Mutating a nanobody against a yeast glutaredoxin domain

The target was a glutaredoxin domain-containing protein from Saccharomycetales: MFQWFTSWFKSEPVSPELKKDIESTISSNKVVVYSKSYCPYCSSTKDLLSKYNQNFKLIELDTLSNGSTIQNALQEITGQRTVPNIFINGKHIGGNSDLQTLNSQGKLQSLLN

The starting binder was a 126-residue nanobody: EVQLVESGGGVVQPGGSLRLSCAASGFTIKYFNLYWYRQAAGIERELIASIDISGSTDYVDSVKGRFTISRDNSENTMYLQMNSLRAEDTGLYYCAREKPGSLFGGLSGDPDNVYWGQGTLVTVSS

Modelled complex:
């Protein structure tokens, strides 16, 4: 009854303008977190960055009408569609588990400096 | 799917030159540190060159001044220009992208921390 409807209306195609906007965000901010407000892994990422007193650019995709299209663009750019999707100093870090791994290895502070 | 495809290997005489290419798909190279490794027979793969997202490069001493790593973000391709080739440069050459969560893994030479290509063979012989 509702099983195929979402396939027809998945998301808009990723435009060059959207990719350019994402690139501008990543280049203009030391730390960028693409997030969903209800996601526990996203909350863990925010908590960890806050422990380092690190300001970060937060994009809550679930609050944006084009959030799904942004996720598709991130997948094209990085190979990762999932949230959190984290960039530091223009470098793709990965998700929460990747950030937590860097922290446990003692590498996160130097990356944030 | 993240993929890296090396090309440009071949047979060359000592003192010659080759240019290796690494075509990337499934990701945009601009956001990743990238590496060249080589593997001679009976030896572990060794890191020989790196390029970070800012364009800053580093090389092992044995190739410094002879090899140049570069990237073309518009073509999604990394290169290795190899000049003044020597017999000890013979081996399989791999390009690599750092895996998530391993910020310095590609610099350490740990192959478990990178995505690999298939490699391209370079043979330096007279």
């Amino acid at each position: 009854m509702f099983q195929w409807f979402t396939s027809w209306f998945k998301s808009e195609p990723v435009s060059p303008e959207l990719k350019k906007d994402i690139e501008s965000t990543i280049s203009s901010n030391k730390v960028v977190v693409y997030s969903k407000s209800y996601c526990p892994y996203c909350s863990s990422t925010k908590d960890l960055l806050s422990k380092y007193n690190q300001n970060f650019k937060l994009i809550e995709l679930d609050t944006l009408s084009n959030g799904s299209t942004i996720q598709n663009a991130l997948q094209e750019i990085t190979g990762q569609r999932t949230v959190p999707n984290i960039f530091i100093n223009g470098k793709h870090i990965g998700g929460n588990s990747d950030l937590q791994t860097l922290n446990s290895q003692g590498k996160l502070q130097s990356l944030l400096n | 799917e993240v993929q890296l495809v090396e090309s440009g290997g071949g047979v060359v005489q000592p003192g010659g030159s080759l240019r290796l290419s690494c075509a990337a798909s499934g990701f945009t190279i601009k956001y990743f540190n990238l590496y060249w490794y080589r593997q001679a027979a009976g030896i572990e793969r060794e890191l020989i060159a790196s390029i970070d997202i800012s364009g800053s490069t580093d090389y092992v001493d044995s190739v410094k001044g002879r090899f140049t790593i570069s990237r073309d973000n518009s073509e999604n391709t990394m290169y290795l220009q190899m000049n003044s080739l020597r017999a000890e440069d013979t081996g399989l050459y791999y390009c690599a992208r750092e895996k998530p969560g391993s910020l310095f893994g590609g610099l350490s030479g740990d192959p478990d921390n990178v995505y690999w290509g298939q490699g391209t063979l370079v043979t330096v012989s007279s």

Numbering is sequential along each chain and follows no antibody scheme. The target site combined helical residues, including Glu23, Ile26, Ile77, Thr78, Asp98, Leu102 and Leu111, with strand residues Phe87 and Lys91 to Gly94 and the loop at Asn89 and Gly90. All structures and outcomes here were computed predictions, and none was measured. Each design was made from the best one so far, called the parent, and compared with it.

The first design carried E98Y, replacing an acid in the binder's CDR3 loop with an aromatic ring. The starting nanobody had no reliable placement on the target, so the contacts of its Glu98 were unknown. Incorporating E98Y was predicted to reduce affinity. The mutant could not be placed either, leaving no structural explanation, and it was dropped.

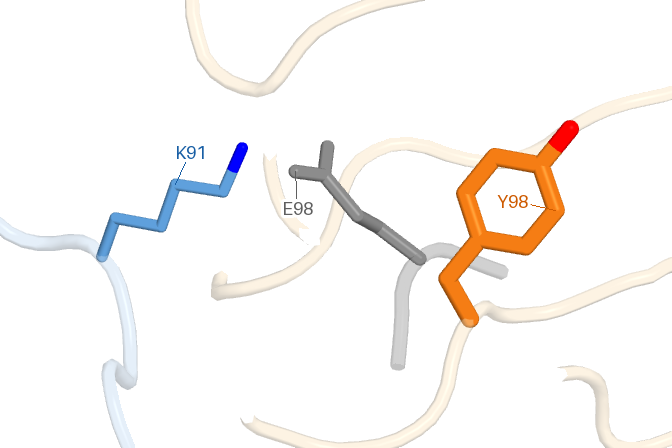
E98Y is shown with the old side chain in gray, the new one in orange and target Lys91 in blue. Throughout, dashed lines are the polar contacts of just the one model drawn; the text follows the consensus of the predictions, so the two can differ.

K30Y put a tyrosine in CDR1, where the binder's Lys30 likewise had no assignable partner. With this mutation, the binder was expected to bind less readily. Its position remained too uncertain to say why, and the starting sequence stayed the parent.

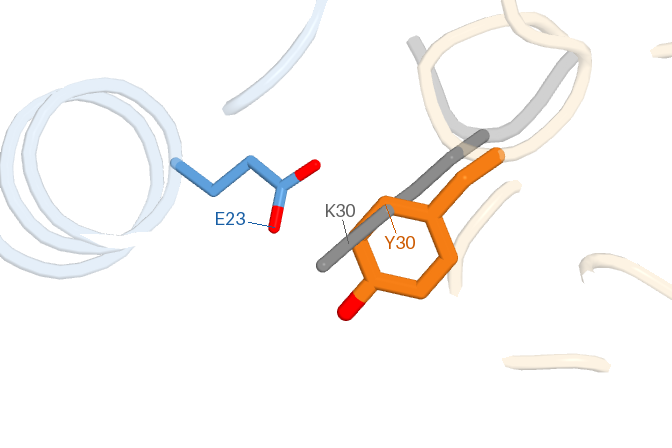
K30Y is shown with target Glu23.

T28S removed a methyl group from Thr28, another CDR1 residue with unknown contacts. Predicted binding improved relative to the parent. The nanobody now had a credible pose, with its Ser28 making a backbone-to-backbone hydrogen bond to target Ile77. An unbranched side chain may have let the loop settle there more easily. T28S was carried forward.

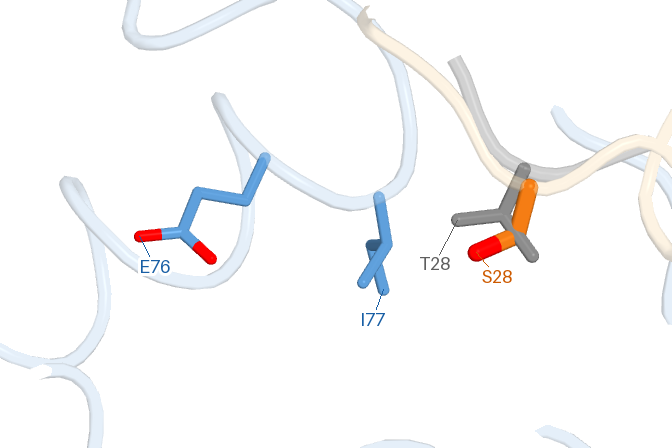
T28S is shown with target Glu76 and Ile77.

F32G/I53L changed two loops. In CDR1, Phe32 had packed against target Thr78 and His92, and in CDR2, Ile53 had rested on target Gly90 and Lys91. The pair was predicted to be strongly affinity-reducing, and the pose became uncertain. Losing an entire aromatic ring was a plausible cause, though the leucine could also have contributed. Neither mutation was kept.

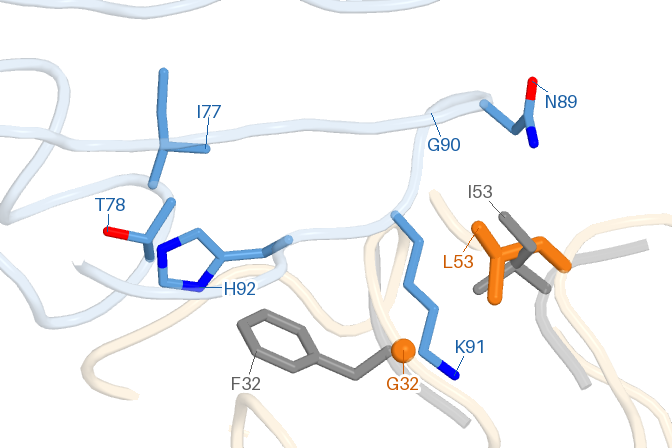
F32G/I53L is shown with target Ile77, Thr78 and Asn89 to His92.

Next came Y31P/R97E. Tyr31 in CDR1 had lain against target Ile26, Ile77 and Phe87 and shared a backbone hydrogen bond with target His92, while Arg97 in CDR3 had bonded to the backbone of target Thr78. Against the parent, modelled binding was far weaker, with no dependable pose. Proline lacks both the aromatic ring and a backbone NH, and glutamate cannot donate hydrogen bonds as arginine does, so either could have been responsible. Both were discarded.

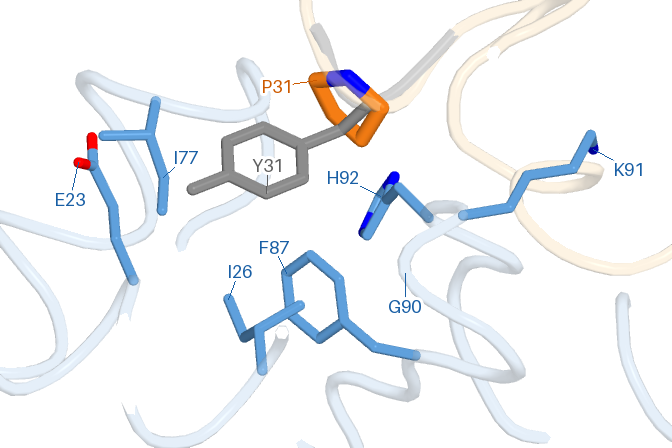
Y31P is laid onto the earlier design's pose, with target residues including Ile26, Ile77, Phe87 and His92.

K30R exchanged one positive CDR1 residue for another, where Lys30 had formed a salt bridge with target Glu23. The binder's predicted grip was greatly tightened. Its Arg30 kept the bridge and also packed against the glutamate, probably because the broad guanidinium group offered more surface and more ways to meet a carboxylate. K30R joined T28S in the parent.

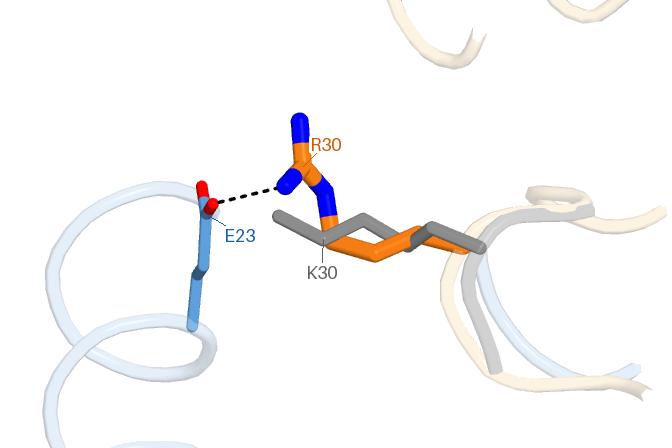
K30R is shown with target Glu23.

R30L/G101V replaced that bridging arginine along with Gly101 in CDR3, which had only grazed target Ile93, Asp98, Thr101 and Leu102. Incorporating the pair was predicted to reduce affinity. The leucine still touched target Glu23 but could form no salt bridge. The valine packed against target Asp98, Thr101 and Leu102, with a backbone hydrogen bond to that aspartate, while binder Leu103 lost contact with target Lys107. The lost charge pair may have outweighed the added packing, although the mutations were not separated. The parent stood.

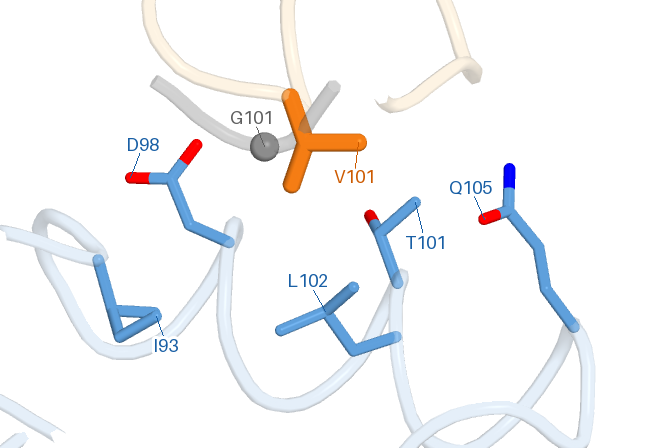
G101V is shown with target Ile93, Asp98, Thr101, Leu102 and Gln105.

S28T/P100L restored threonine where the binder's Ser28 had bonded to and packed against target Ile77. It also replaced Pro100 in CDR3, which had lightly brushed target Ile93, Gly94 and Asp98. This binder was expected to bind far less readily, and it could no longer be placed reliably. Undoing T28S probably hurt, but the leucine's share was unknown. The design was set aside.

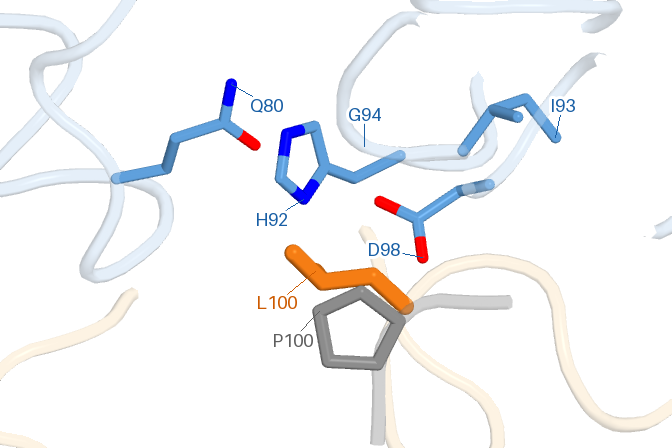
P100L is shown with target Gln80, His92, Ile93, Gly94 and Asp98.

P100H changed that lightly touching proline alone. Predicted binding weakened sharply relative to the parent, even though the histidine hydrogen-bonded to target Asp98 and binder Gly101 gained a backbone bond with target Ile93. These contacts did not explain the loss. Proline restricts the backbone, so its value may have lain in shaping CDR3, and it stayed.

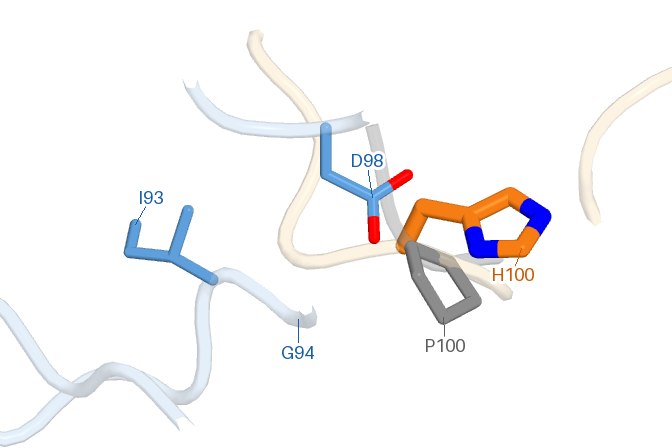
P100H is shown with target Ile93, Gly94 and Asp98.

S28Y/F32S added one ring to CDR1 and removed another. The binder's Ser28 had contacted target Ile77, and its Phe32 had contacted target Thr78 and His92. The prediction classed this mutant as strongly affinity-reducing. The new tyrosine kept the Ile77 contacts, packed against target Glu23 and hydrogen-bonded to target Lys19, but the new serine found no steady partner. Binder Tyr31 gained contacts with Glu23 as Arg30 stopped packing there, and binder Gly101 bonded to target Ile93. Either the missing phenyl ring or this rearrangement might have been costly, and the pair was dropped.

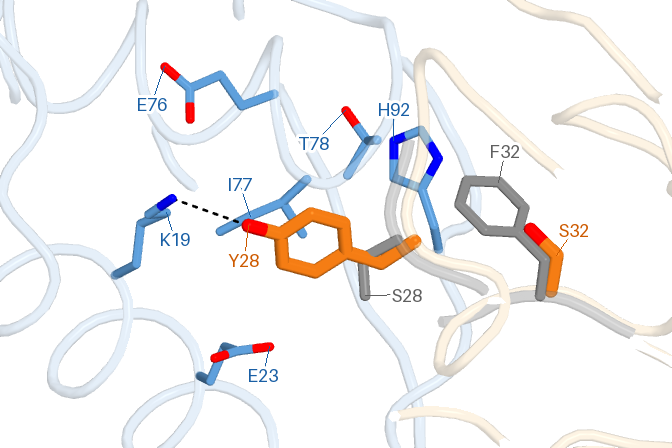
S28Y/F32S is shown with target residues including Lys19, Glu23, Ile77, Thr78 and His92.

P100E put an acid where the binder's proline had skimmed target Ile93, Gly94 and Asp98. Compared with the parent, computed binding was weaker, although the glutamate packed against target His92 and Gly94. Both single substitutions had now lost ground despite making contacts, which supported a role for proline in loop shape. The parent was unchanged.

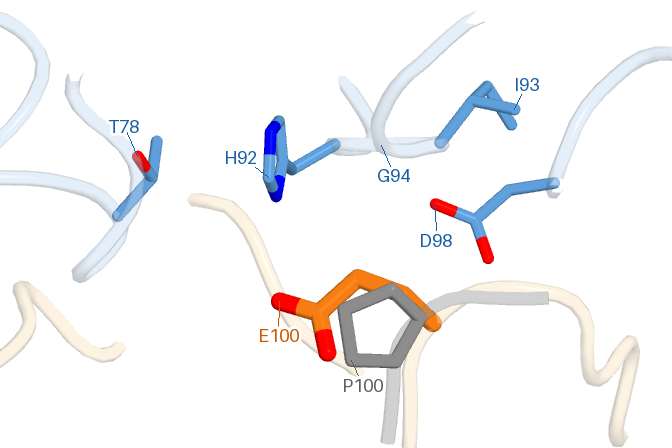
P100E is shown with target Thr78, His92, Ile93, Gly94 and Asp98.

N33D/E98S moved a negative charge from CDR3 to CDR1. The binder's Asn33 had packed against target Lys91, and its Glu98 had formed a salt bridge with the same lysine. The predicted grip was tightened. Binder Asp33 now supplied both packing and bridge, while Ser98 had no lasting target contact. Further along CDR3, Pro100 packed against target Asp98, Gly101 made a backbone bond with target Ile93, and Leu103 traded target Lys107 for Ile93. Handing the lysine to CDR1 may have freed CDR3 to settle. Both mutations were carried forward.

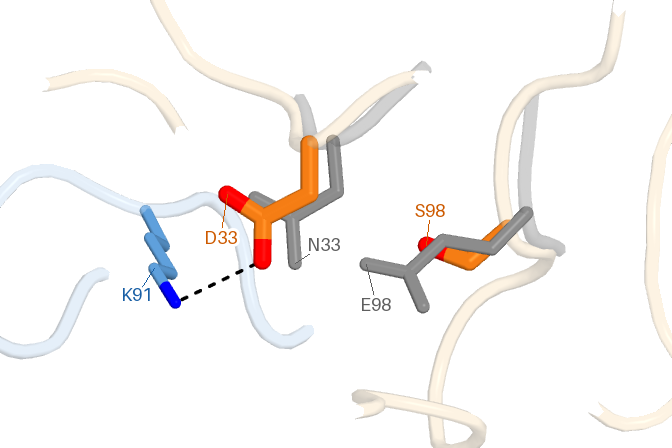
N33D/E98S is shown with target Lys91.

F32L substituted a smaller hydrophobic side chain for the binder's ring on target Thr78 and His92. Incorporating it was predicted to reduce affinity greatly. The leucine scarcely reached His92, and binder Leu103 lost its packing against target Leu102 and Leu111. Hydrophobicity alone was apparently insufficient without the ring's size and flat face, so the phenylalanine stayed.

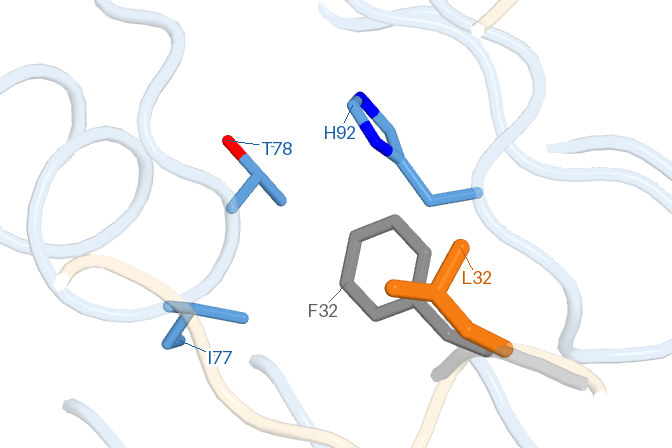
F32L is shown with target Ile77, Thr78 and His92.

D33N neutralized the binder aspartate paired with target Lys91, leaving Ser98 in place. The binder was now expected to bind far less readily. The asparagine made only glancing contact with the lysine, and in CDR3, Pro100 and Leu103 lost their packing against target Asp98 and Ile93, respectively. Because asparagine and aspartate are nearly the same shape, this pointed to charge as the useful property. The aspartate was retained.

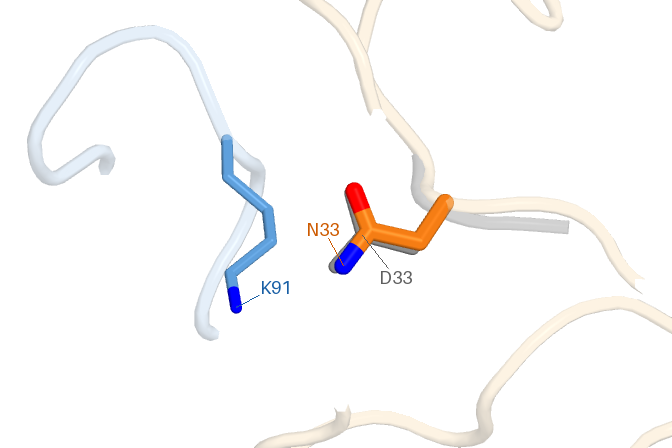
D33N is shown with target Lys91.

S28I enlarged the binder serine that lay against target Ile77 and bonded to its backbone. Modelled binding weakened relative to the parent. Isoleucine kept both interactions, so the contacts gave no explanation. Like threonine, however, it branches at the beta carbon, which may have suited this stretch of CDR1 poorly. Serine stayed.

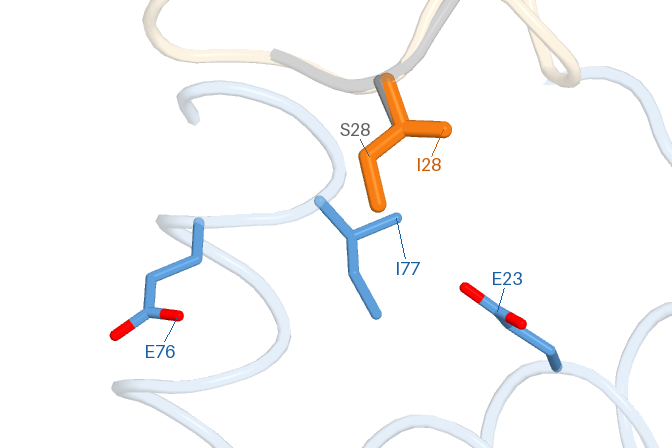
S28I is shown with target Glu23, Glu76 and Ile77.

G101F placed a ring on the CDR3 glycine whose backbone had bonded to target Ile93. The mutation was predicted to be affinity-reducing. The phenylalanine packed against target Asp98 and Thr101, but the backbone bond disappeared and binder Leu103 lost contact with target Leu111. Bulk here probably displaced the loop, a reading compatible with the earlier valine design. Glycine was kept.

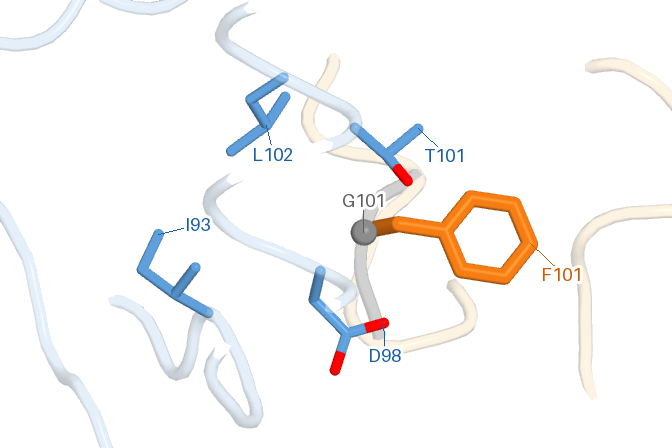
G101F is shown with target Ile93, Asp98, Thr101 and Leu102.

D33A trimmed the binder's salt-bridge partner for target Lys91 to a methyl group. Against the parent, predicted binding was far weaker. Alanine made no consistent target contact, and binder Leu103 came away from target Ile93. The missing carboxylate was again the likely cause, and the mutation was dropped.

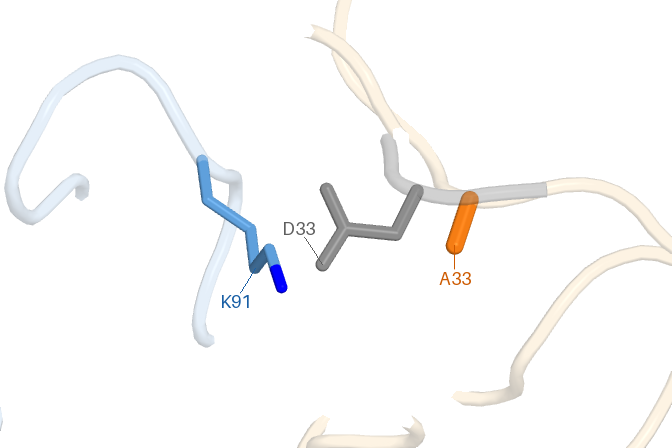
D33A is shown with target Lys91.

D33F offered target Lys91 an aromatic face in place of the same bridging aspartate. The binder's predicted grip was greatly loosened. Both the phenylalanine and binder Leu103 packed against the lysine, but the salt bridge was gone and binder Pro100 no longer packed against target Asp98. Packing seemingly could not replace the charge pair, and the parent stood.

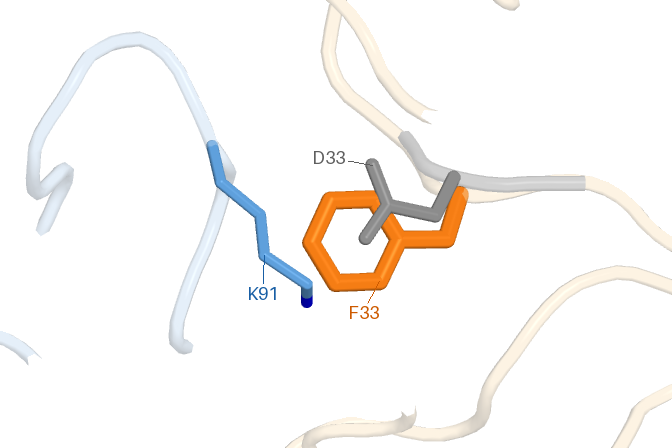
D33F is shown with target Lys91.

The best design overall carried T28S/K30R/N33D/E98S, with a confidently modelled interface and far better predicted binding than the start. Its sequence was: EVQLVESGGGVVQPGGSLRLSCAASGFSIRYFDLYWYRQAAGIERELIASIDISGSTDYVDSVKGRFTISRDNSENTMYLQMNSLRAEDTGLYYCARSKPGSLFGGLSGDPDNVYWGQGTLVTVSS

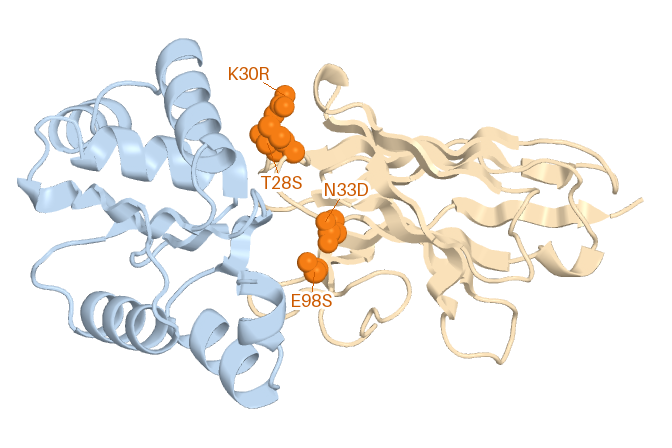
The final complex is shown with the target in pale blue, the binder in pale orange and the side chains changed by T28S/K30R/N33D/E98S as orange spheres.

Taken together, the predictions favored a binder whose CDR1 set aromatic packing between two salt bridges. Arginine at binder position 30 suited target Glu23 much better than lysine did. Aspartate at position 33 suited target Lys91, and asparagine, alanine and phenylalanine all fell well short. It arrived with Ser98, whose own contribution was never isolated. Between the bridges, binder Tyr31 covered target Ile26, Ile77 and Phe87, and binder Phe32 covered target Thr78 and His92, where leucine was a poor substitute. Small, unbranched serine was preferred at position 28, beside target Ile77. The binder's Phe27 and Ile53 added packing, although neither they nor Tyr31 were varied alone.

In CDR3, the predictions favored proline at position 100 and glycine at 101, with the glycine's backbone bonded to target Ile93 and binder Leu103 resting on target Ile93, Leu102 and Leu111. They argued against removing the CDR1 charges or rings, branching at position 28, replacing the proline or adding bulk at the glycine, even when such mutations created new contacts.